The binder, an antibody Fv, covers a mostly helical surface on a DUF86 domain-containing protein from Eubacteriales. Nonpolar side chains lie in the middle of this surface, with charged and polar ones around them.

Target: MMVADVELIRGKLTELETYVRELENLQAYTLDELRTNLPRLWSVIHGLQLSIQILLDVGNHLLADLGVKARDYTEIIDKLGEMGVLPAEFAEEIRGMAGFRNVLVHGYASLDIARVHQTLHNNLNDFLKFAHHRASGSR

Starting design: VH: EVQLLESGGGLVQPGGSLRLSCAASGFTFRYSTMSWVRQAPGKGLEWVSAIKQDSRTTYYADSVKGRFTISRDNSKNTLYLQMNSLRDEDTAVYYCAKLVFLWFGGIRRDWGQGTLVTVSS VL: DIQMTQSPSSLSASVGDRVTITCQASQDISSFLNWYQQRPGKAPKLLIFEASNLETGVPSRFSGSGSGTDFTFTISSLQPEDIATYYCQQLLEIPTTFGQGTKLEIK

The two are predicted to dock like this:
């Protein structure tokens, strides 16, 4: 039994839910506002980046508990699906998070603000779905 | 495998009402954005309505606003379209569609087989 | 609303031909555009999502390109089973409008 690991993961998922709540407040921003207001864009980008990072960190920790190593962020999500930690369909639907996070961190010149806006409005529930699968699994 | 099965179409007079249903399986319905698209005989595709997973955020084409109501029952994995005050121009095959927002690989849309609504005097 | 204009509205070609269909948006839609195939009497089927990404199970003879306002759909070597009407759809904003369609026939 890994009590310390359970509390770490629970703390991370609570933090994730807090970030998702803040991102939901930012859904009030229009695409035009994100294109013309740099501080608003920064808030959305950073919130998404932090939320994705928590998901990946929790995922990698869970793989480590199973003795599984992942070489990169995309492999973390793929392995979670393969090992049955996440439903295979869900893992496939969210595997693009790794590439998206890489663009947010490293690829400012290629940043598509329209995609950031679409993600803010349509994909936040993926974080909550991830958290629910962990709460249901209790391992 | 995603499966979407529409039902509830039929013949109705102008001014009448119909309720369309779409039974969904093979995916986590409660987390998906769902929509209706229609196609009049011999015509192209026309988007009609959409509903997000929260069951409250809804969208309508101008041609159907005030007459059509989209809804969903997540416990039954079912999408609905209540159509009131039907007009001849509402005659179409109505398709149920799942909209999947991928993080970095685009927006996918899976389709049902369609149900025919005929509005005729 | 964003208007989508497809060209041509109909097209006849021989098996083995390269077929090109274009779609033009009335405003910049980035890469938020899908291509669908609708065979006679069937529901539409997704072929290409986000302008250039091939849906799983779709033959590699299908491809898409473009961004902004001008988009191209290509069949590199036409096959008999490709008889269909092809549609583009923008997904930047609601209403997520379609092009009027391109009817493809085999000579």
């Amino acid at each position: 039994m890994m009590v310390a690991d359970v509390e770490l993961i629970r703390g991370k998922l609570t933090e994730l839910e807090t970030y998702v709540r803040e991102l939901e407040n930012l859904q009030a921003y229009t695409l035009d506002e994100l294109r013309t207001n740099l501080p608003r864009l920064w808030s959305v980008i950073h919130g998404l980046q932090l939320s994705i990072q928590i998901l990946l960190d929790v995922g990698n920790h869970l793989l480590a508990d199973l003795g599984v190593k992942a070489r990169d962020y995309t492999e973390i999500i793929d392995k979670l699906g393969e090992m049955g930690v996440l439903p295979a369909e869900f893992a496939e639907e969210i595997r693009g998070m790794a590439g998206f996070r890489n663009v947010l961190v490293h690829g400012y010149a290629s940043l598509d603000i329209a995609r950031v806006h679409q993600t803010l409005h349509n994909n936040l529930n993926d974080f909550l779905k991830f958290a629910h699968h962990r709460a249901s699994g209790s391992r | 495998e995603v499966q979407l099965l529409e039902s509830g179409g039929g013949l109705v007079q102008p001014g009448g009402s119909l309720r369309l249903s779409c039974a969904a399986s093979g995916f986590t319905f409660r987390y998906s954005t769902m929509s209706w698209v229609r196609q009049a005989p011999g015509k192209g595709l026309e988007w009609v309505s959409a509903i997000k997973q929260d069951s409250r955020t809804t969208y309508y084409a101008d041609s159907v606003k005030g007459r059509f109501t989209i809804s969903r029952d997540n416990s039954k994995n079912t999408l609905y379209l209540q159509m009131n005050s039907l007009r001849d121009e509402d005659t179409a095959v109505y398709y149920c569609a799942k909209l999947v927002f991928l993080w970095f690989g685009g927006i996918r849309r899976d389709w049902g087989q369609g149900t025919l609504v005929t509005v005729s005097s | 609303d964003i208007q989508m204009t497809q060209s041509p509205s109909s097209l006849s070609a021989s098996v083995g031909d390269r077929v090109t269909i274009t779609c033009q948006a009335s405003q910049d839609i980035s890469s938020f555009l899908n291509w669908y195939q609708q065979r006679p009497g069937k529901a539409p089927k997704l072929l290409i999502f986000e302008a250039s990404n091939l849906e799983t199970g779709v033959p590699s003879r299908f491809s898409g390109s473009g961004s902004g306002t001008d988009f191209t759909f290509t069949i590199s070597s036409l096959q008999p089973e490709d008889i269909a009407t092809y549609y583009c759809q923008q997904l930047l904003e609601i209403p997520t409008t379609f092009g009027q369609g391109t009817k493809l026939e085999i000579k």

HC and LC mark the binder's heavy and light chains, each numbered sequentially along the sequence shown, and residues without a chain label belong to the target. All structures here are predictions, and every outcome is computed from their interfaces rather than measured.

## Mutant 1: HC F101K

HC F101K is predicted to be damaging relative to the starting design. In CDR-H3, HC F101 rests against N122 while its backbone hydrogen-bonds to N123. With lysine, the binder has no reliably modelled position. A flexible, charged chain may be a poor substitute for a flat ring here.

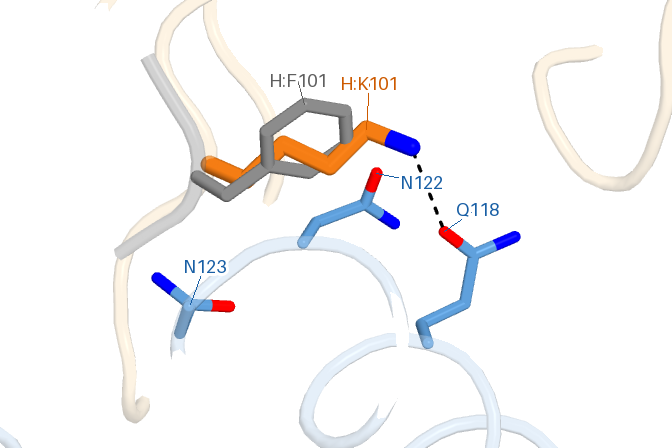
HC F101K beside Q118, N122 and N123, with the old side chain in gray, the new one in orange and target residues in blue. Dashes in these pictures mark polar contacts in a single prediction; a bond that most other predictions lack is treated as absent in the text.

## Mutant 2: HC T28I

HC T28I, in CDR-H1, is predicted to be tolerated. Threonine has no consistent contact with the target, whereas isoleucine reaches K129 and H133, and HC Y31 now meets L128. The added packing brings no clear benefit, perhaps because it lies at the rim. The starting design remains the running best.

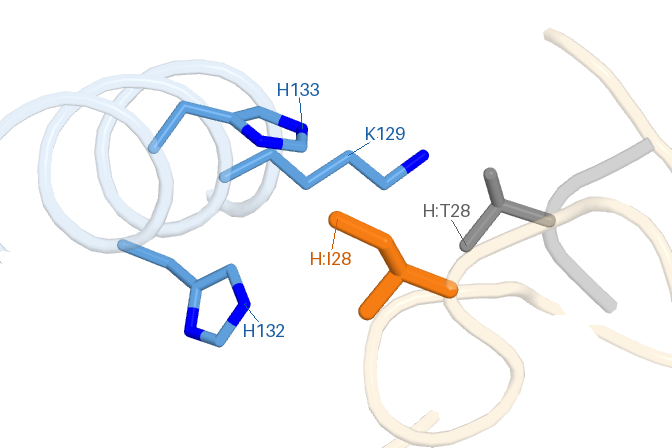
HC T28I near K129, H132 and H133.

## Mutant 3: LC F32I

The prediction for LC F32I is essentially no change. This CDR-L1 phenylalanine lies against A114, R115 and Q118. Isoleucine keeps R115 and Q118, while LC L92 takes up A114. A smaller nonpolar side chain seems sufficient, but it is not carried forward.

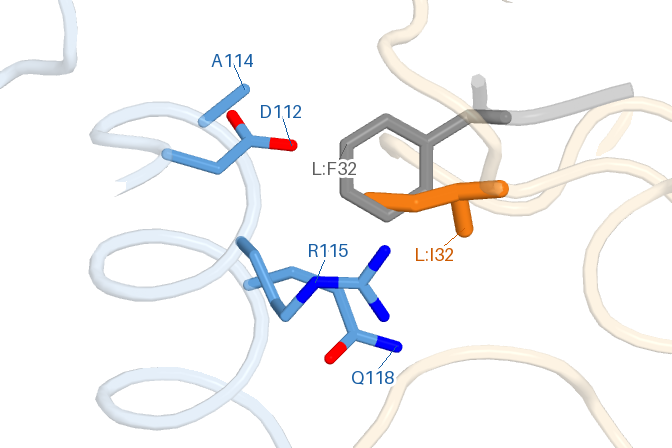
LC F32I among D112, A114, R115 and Q118.

## Mutant 4: HC Y31H, HC Q53T, LC L92W

Together, HC Y31H, HC Q53T and LC L92W give a predicted loss. HC Y31 packs against N125 and K129 and hydrogen-bonds to H132. Histidine gives up N125 and that bond, though it touches K129 and H132 and bonds to K129 through the backbone. In CDR-H2, threonine only grazes N125, where glutamine sat against it. In CDR-L3, tryptophan turns faint contacts into packing with L31 and A114 and a backbone hydrogen bond to Q118. The looser hold on N125 may outweigh these additions, but no replacement is isolated.

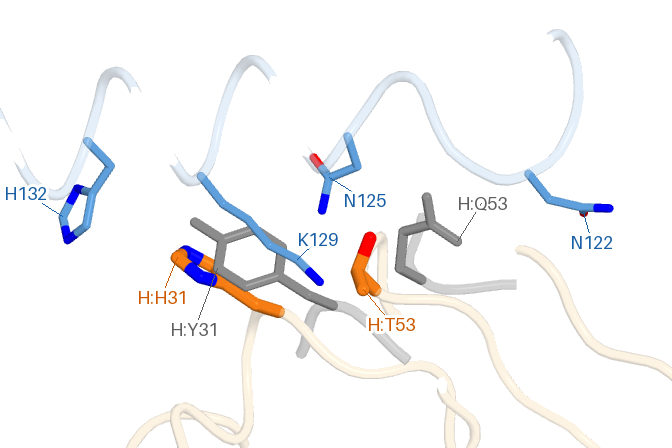
HC Y31H and HC Q53T near N122, N125, K129 and H132.

## Mutant 5: HC K52L, HC L102S, HC F104T

Combining HC K52L, HC L102S and HC F104T is predicted to be severely damaging. Originally HC K52 hydrogen-bonds to the backbone of H121, HC L102 leans on E93, and HC F104 covers G96, G99, F100 and V103. Leucine has no side-chain donor for that bond, and both CDR-H3 replacements remove nonpolar bulk. The mutant cannot be placed with confidence, and the cause cannot be narrowed to one position.

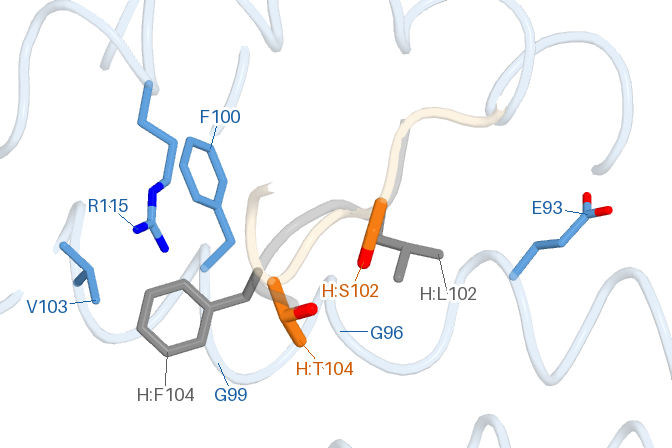
HC F104T and HC L102S near E93, G96, G99, F100, V103 and R115.

## Mutant 6: HC F101H, HC W103L, HC G106Q

A large predicted loss follows from HC F101H, HC W103L and HC G106Q, all in CDR-H3. HC W103 nestles among I52, I94, G96, M97, F100, T119, N123 and F127 and hydrogen-bonds to D126. Leucine is smaller and lacks the indole NH, making it a plausible culprit. However, the ring against N122 also changes, and glutamine adds bulk where glycine brushed R115. The modelled complex is too uncertain to separate these effects.

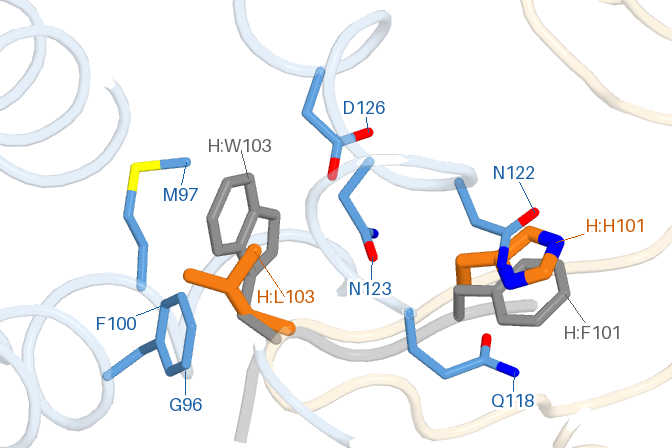
HC W103L and HC F101H with G96, M97, F100, Q118, N122, N123 and D126.

## Mutant 7: HC W103P

On its own, HC W103P is predicted to be highly damaging, and no dependable binding arrangement emerges. Proline can neither fill the tryptophan's pocket nor donate a hydrogen bond to D126, and it constrains the loop backbone. This suggests that HC W103 anchors the interface.

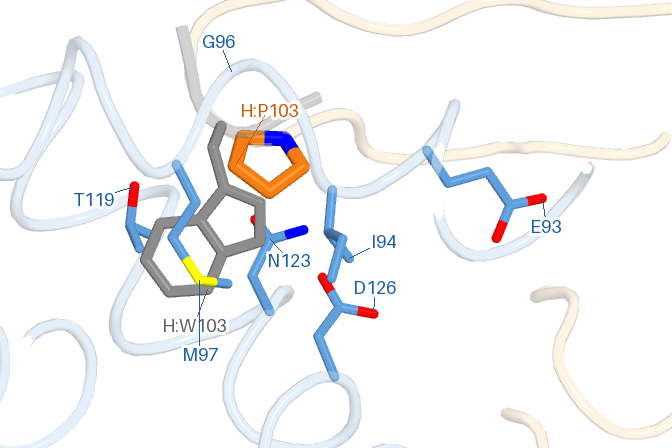
HC W103P amid E93, I94, G96, M97, T119, N123 and D126.

## Mutant 8: HC V100S, HC W103L, HC F104V

HC V100S, HC W103L and HC F104V together are predicted to be damaging. The valine that meets E93 becomes polar, and both aromatic side chains shrink. Where the binder then sits is unclear. The result fits a need for tryptophan at HC 103, although the other replacements may contribute.

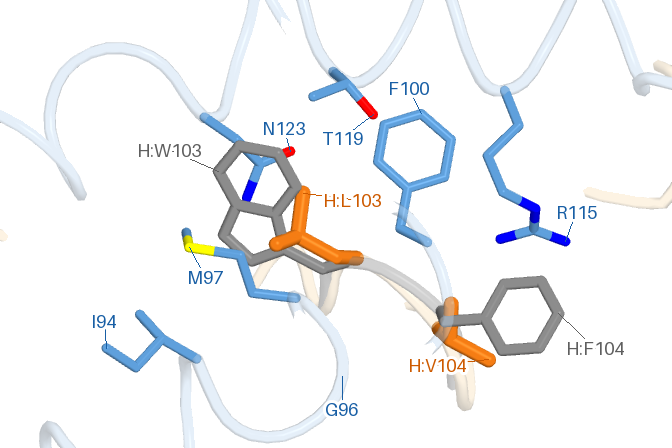
HC W103L and HC F104V near I94, G96, M97, F100, R115, T119 and N123.

## Mutant 9: LC F32D

LC F32D produces a predicted loss. Aspartate forms a salt bridge with R115 but gives up the ring's packing against A114, R115 and Q118. Since isoleucine is tolerated, nonpolar coverage appears to matter more here than pairing charges.

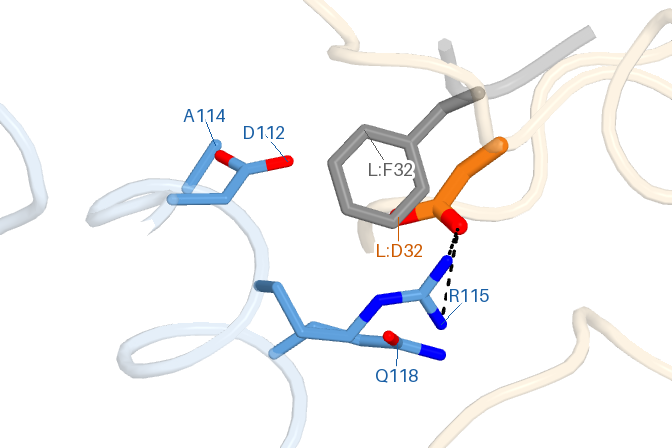
LC F32D beside D112, A114, R115 and Q118.

## Mutant 10: HC F101W, HC L102S, LC S30F

With HC F101W, HC L102S and LC S30F, the predicted loss is large. These put a bigger ring where phenylalanine meets N122, shorten the side chain against E93 and remove the hydroxyl that bonds to D112. No trustworthy model of the complex results. HC L102S also appears in mutant 5, but never alone, so its share is unknown.

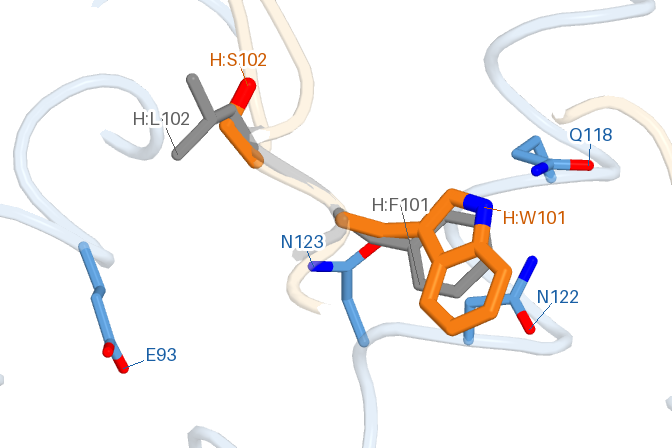
HC F101W and HC L102S near E93, Q118, N122 and N123.

## Mutant 11: HC L102F

HC L102F is predicted to be advantageous. Leucine touches only E93, whereas phenylalanine spans E92 and E93. The broader ring probably covers more of the nonpolar stems of these glutamates. This mutant becomes the running best.

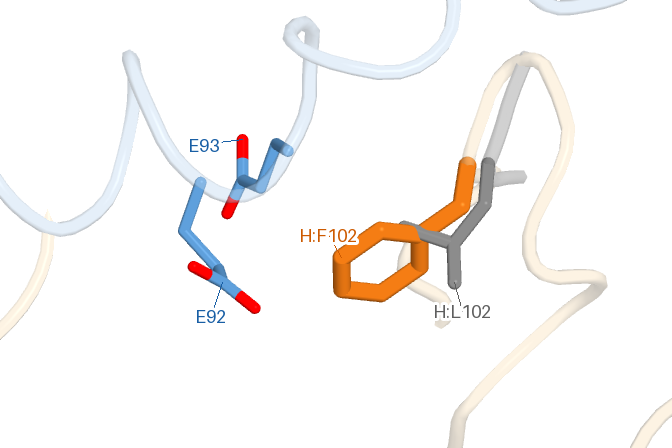
HC L102F against E92 and E93.

## Mutant 12: HC F27D, HC Y31W, LC S30G

Added to the running best, HC F27D, HC Y31W and LC S30G are predicted to be tolerated. At HC 31, tryptophan extends the packing from K129 to N125, L128 and H132, with a backbone hydrogen bond to N125. HC Q53 also bonds to N125, and HC I107 reaches Q118. Meanwhile, HC 27 loses its slight touch on E89, and LC 30 trades its hydrogen bond to D112 for a glancing contact with A114. Gains and losses may cancel, and none of these replacements is kept.

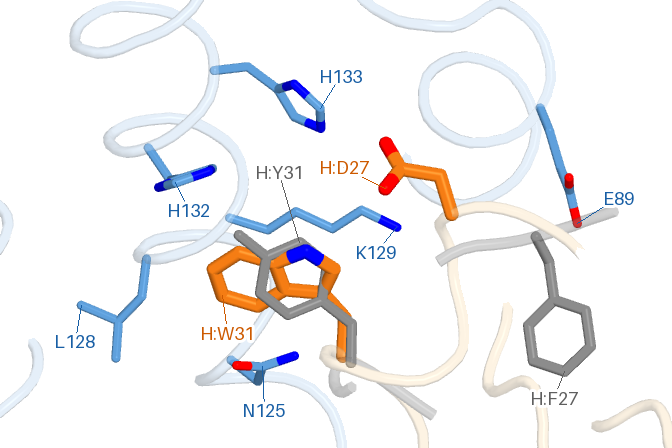
HC Y31W and HC F27D near E89, N125, L128, K129, H132 and H133.

## Mutant 13: HC Y31D, LC D28Y, LC F32E

The combination of HC Y31D, LC D28Y and LC F32E brings a steep predicted loss. It replaces the rings against K129 and against A114, R115 and Q118 with acids, and removes the aspartate that pairs with R35. The binder's placement becomes uncertain. LC F32E echoes the unfavorable aspartate of mutant 9, but any of the three could contribute.

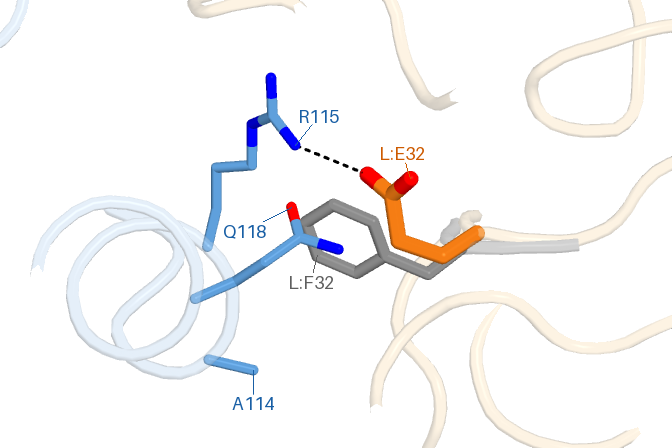
LC F32E beside A114, R115 and Q118.

## Mutant 14: HC Q53D, HC F104Q, LC S31Y

HC Q53D, HC F104Q and LC S31Y together yield a large predicted gain. HC D53 keeps the packing against N125, adds a backbone hydrogen bond to it, and both contacts and forms a salt bridge with K129, despite the like charge of D126 nearby. HC Q104 retains G96 but gives up G99, F100, V103 and R115, hydrogen-bonding instead to the backbones of E92 and G96. LC Y31 lies against D112 and hydrogen-bonds to D112 and R115, where serine hardly reached R115.

Elsewhere, HC Y31 gains P87 and F90 and HC F101 gains Q118, while HC F102 loses E92 and LC S30 loses its bond to D112. Well-placed polar partners plausibly explain the improvement, though no single replacement can be credited. All three join HC L102F in the running best.

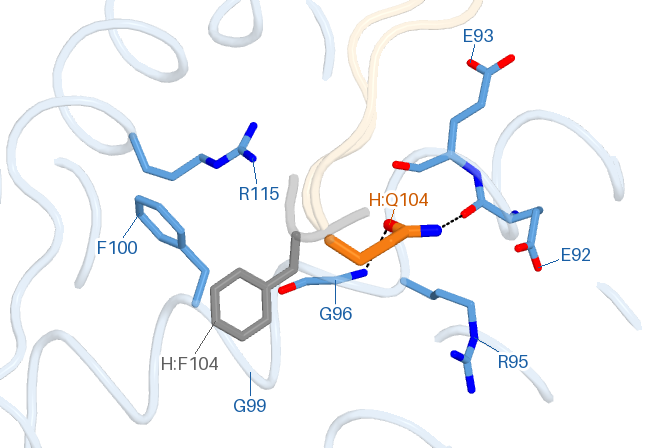
HC F104Q near E92, E93, R95, G96, G99, F100 and R115.

## Mutant 15: HC F101H

HC F101H alone is predicted to be tolerated. Histidine preserves the packing against N122 and the backbone bond to N123 but loses Q118. HC Y31 also loses P87, and LC F32 loses R115. A ring of similar size seems adequate, hinting that the other replacements drove the loss in mutant 6, although the background differs. The running best keeps phenylalanine.

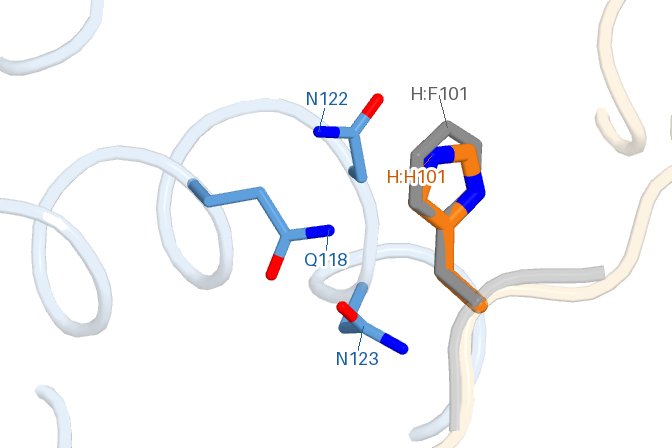
HC F101H beside Q118, N122 and N123.

## What the target asks of a binder

The best design overall is mutant 14, carrying HC Q53D, HC L102F, HC F104Q and LC S31Y. Its interface is confidently modelled and represents a large predicted gain over the start.

Final design: VH: EVQLLESGGGLVQPGGSLRLSCAASGFTFRYSTMSWVRQAPGKGLEWVSAIKDDSRTTYYADSVKGRFTISRDNSKNTLYLQMNSLRDEDTAVYYCAKLVFFWQGGIRRDWGQGTLVTVSS VL: DIQMTQSPSSLSASVGDRVTITCQASQDISYFLNWYQQRPGKAPKLLIFEASNLETGVPSRFSGSGSGTDFTFTISSLQPEDIATYYCQQLLEIPTTFGQGTKLEIK

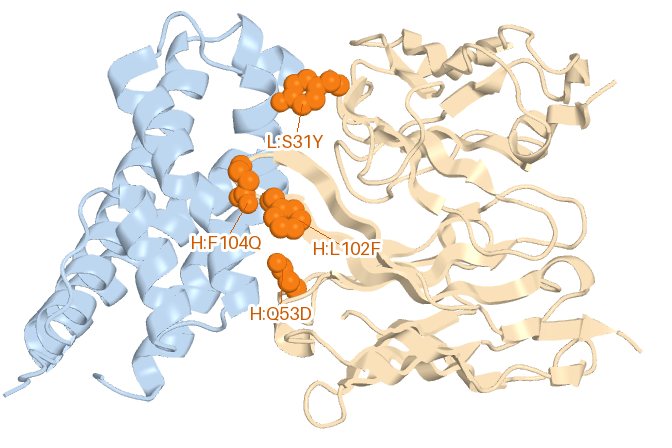
The final complex, with the target in pale blue, the binder in pale orange and the side chains that differ from the start as orange spheres.

The predictions favor a CDR-H3 built around tryptophan at HC 103, filling the pocket lined by I94, M97, F100 and F127 and bonding to D126. Beside it, they favor phenylalanine or histidine at HC 101 against N122, and phenylalanine at HC 102 over E93. LC 32 suits a nonpolar side chain against R115 and Q118.

Around this core, the favored set combines aspartate at HC 53 for K129, glutamine at HC 104 for the backbone of E92 and G96, and tyrosine at LC 31 for D112 and R115. The final model also keeps HC Y31 against K129, the hydrogen bond from HC K52 to H121, and salt bridges from HC K98 to E89, LC D28 to R35 and LC E50 to R115.

The predictions argue against shrinking HC W103, placing lysine at HC 101 or exchanging the packing at LC 32 for an acid. Extra contacts at the rim do not by themselves ensure a predicted gain.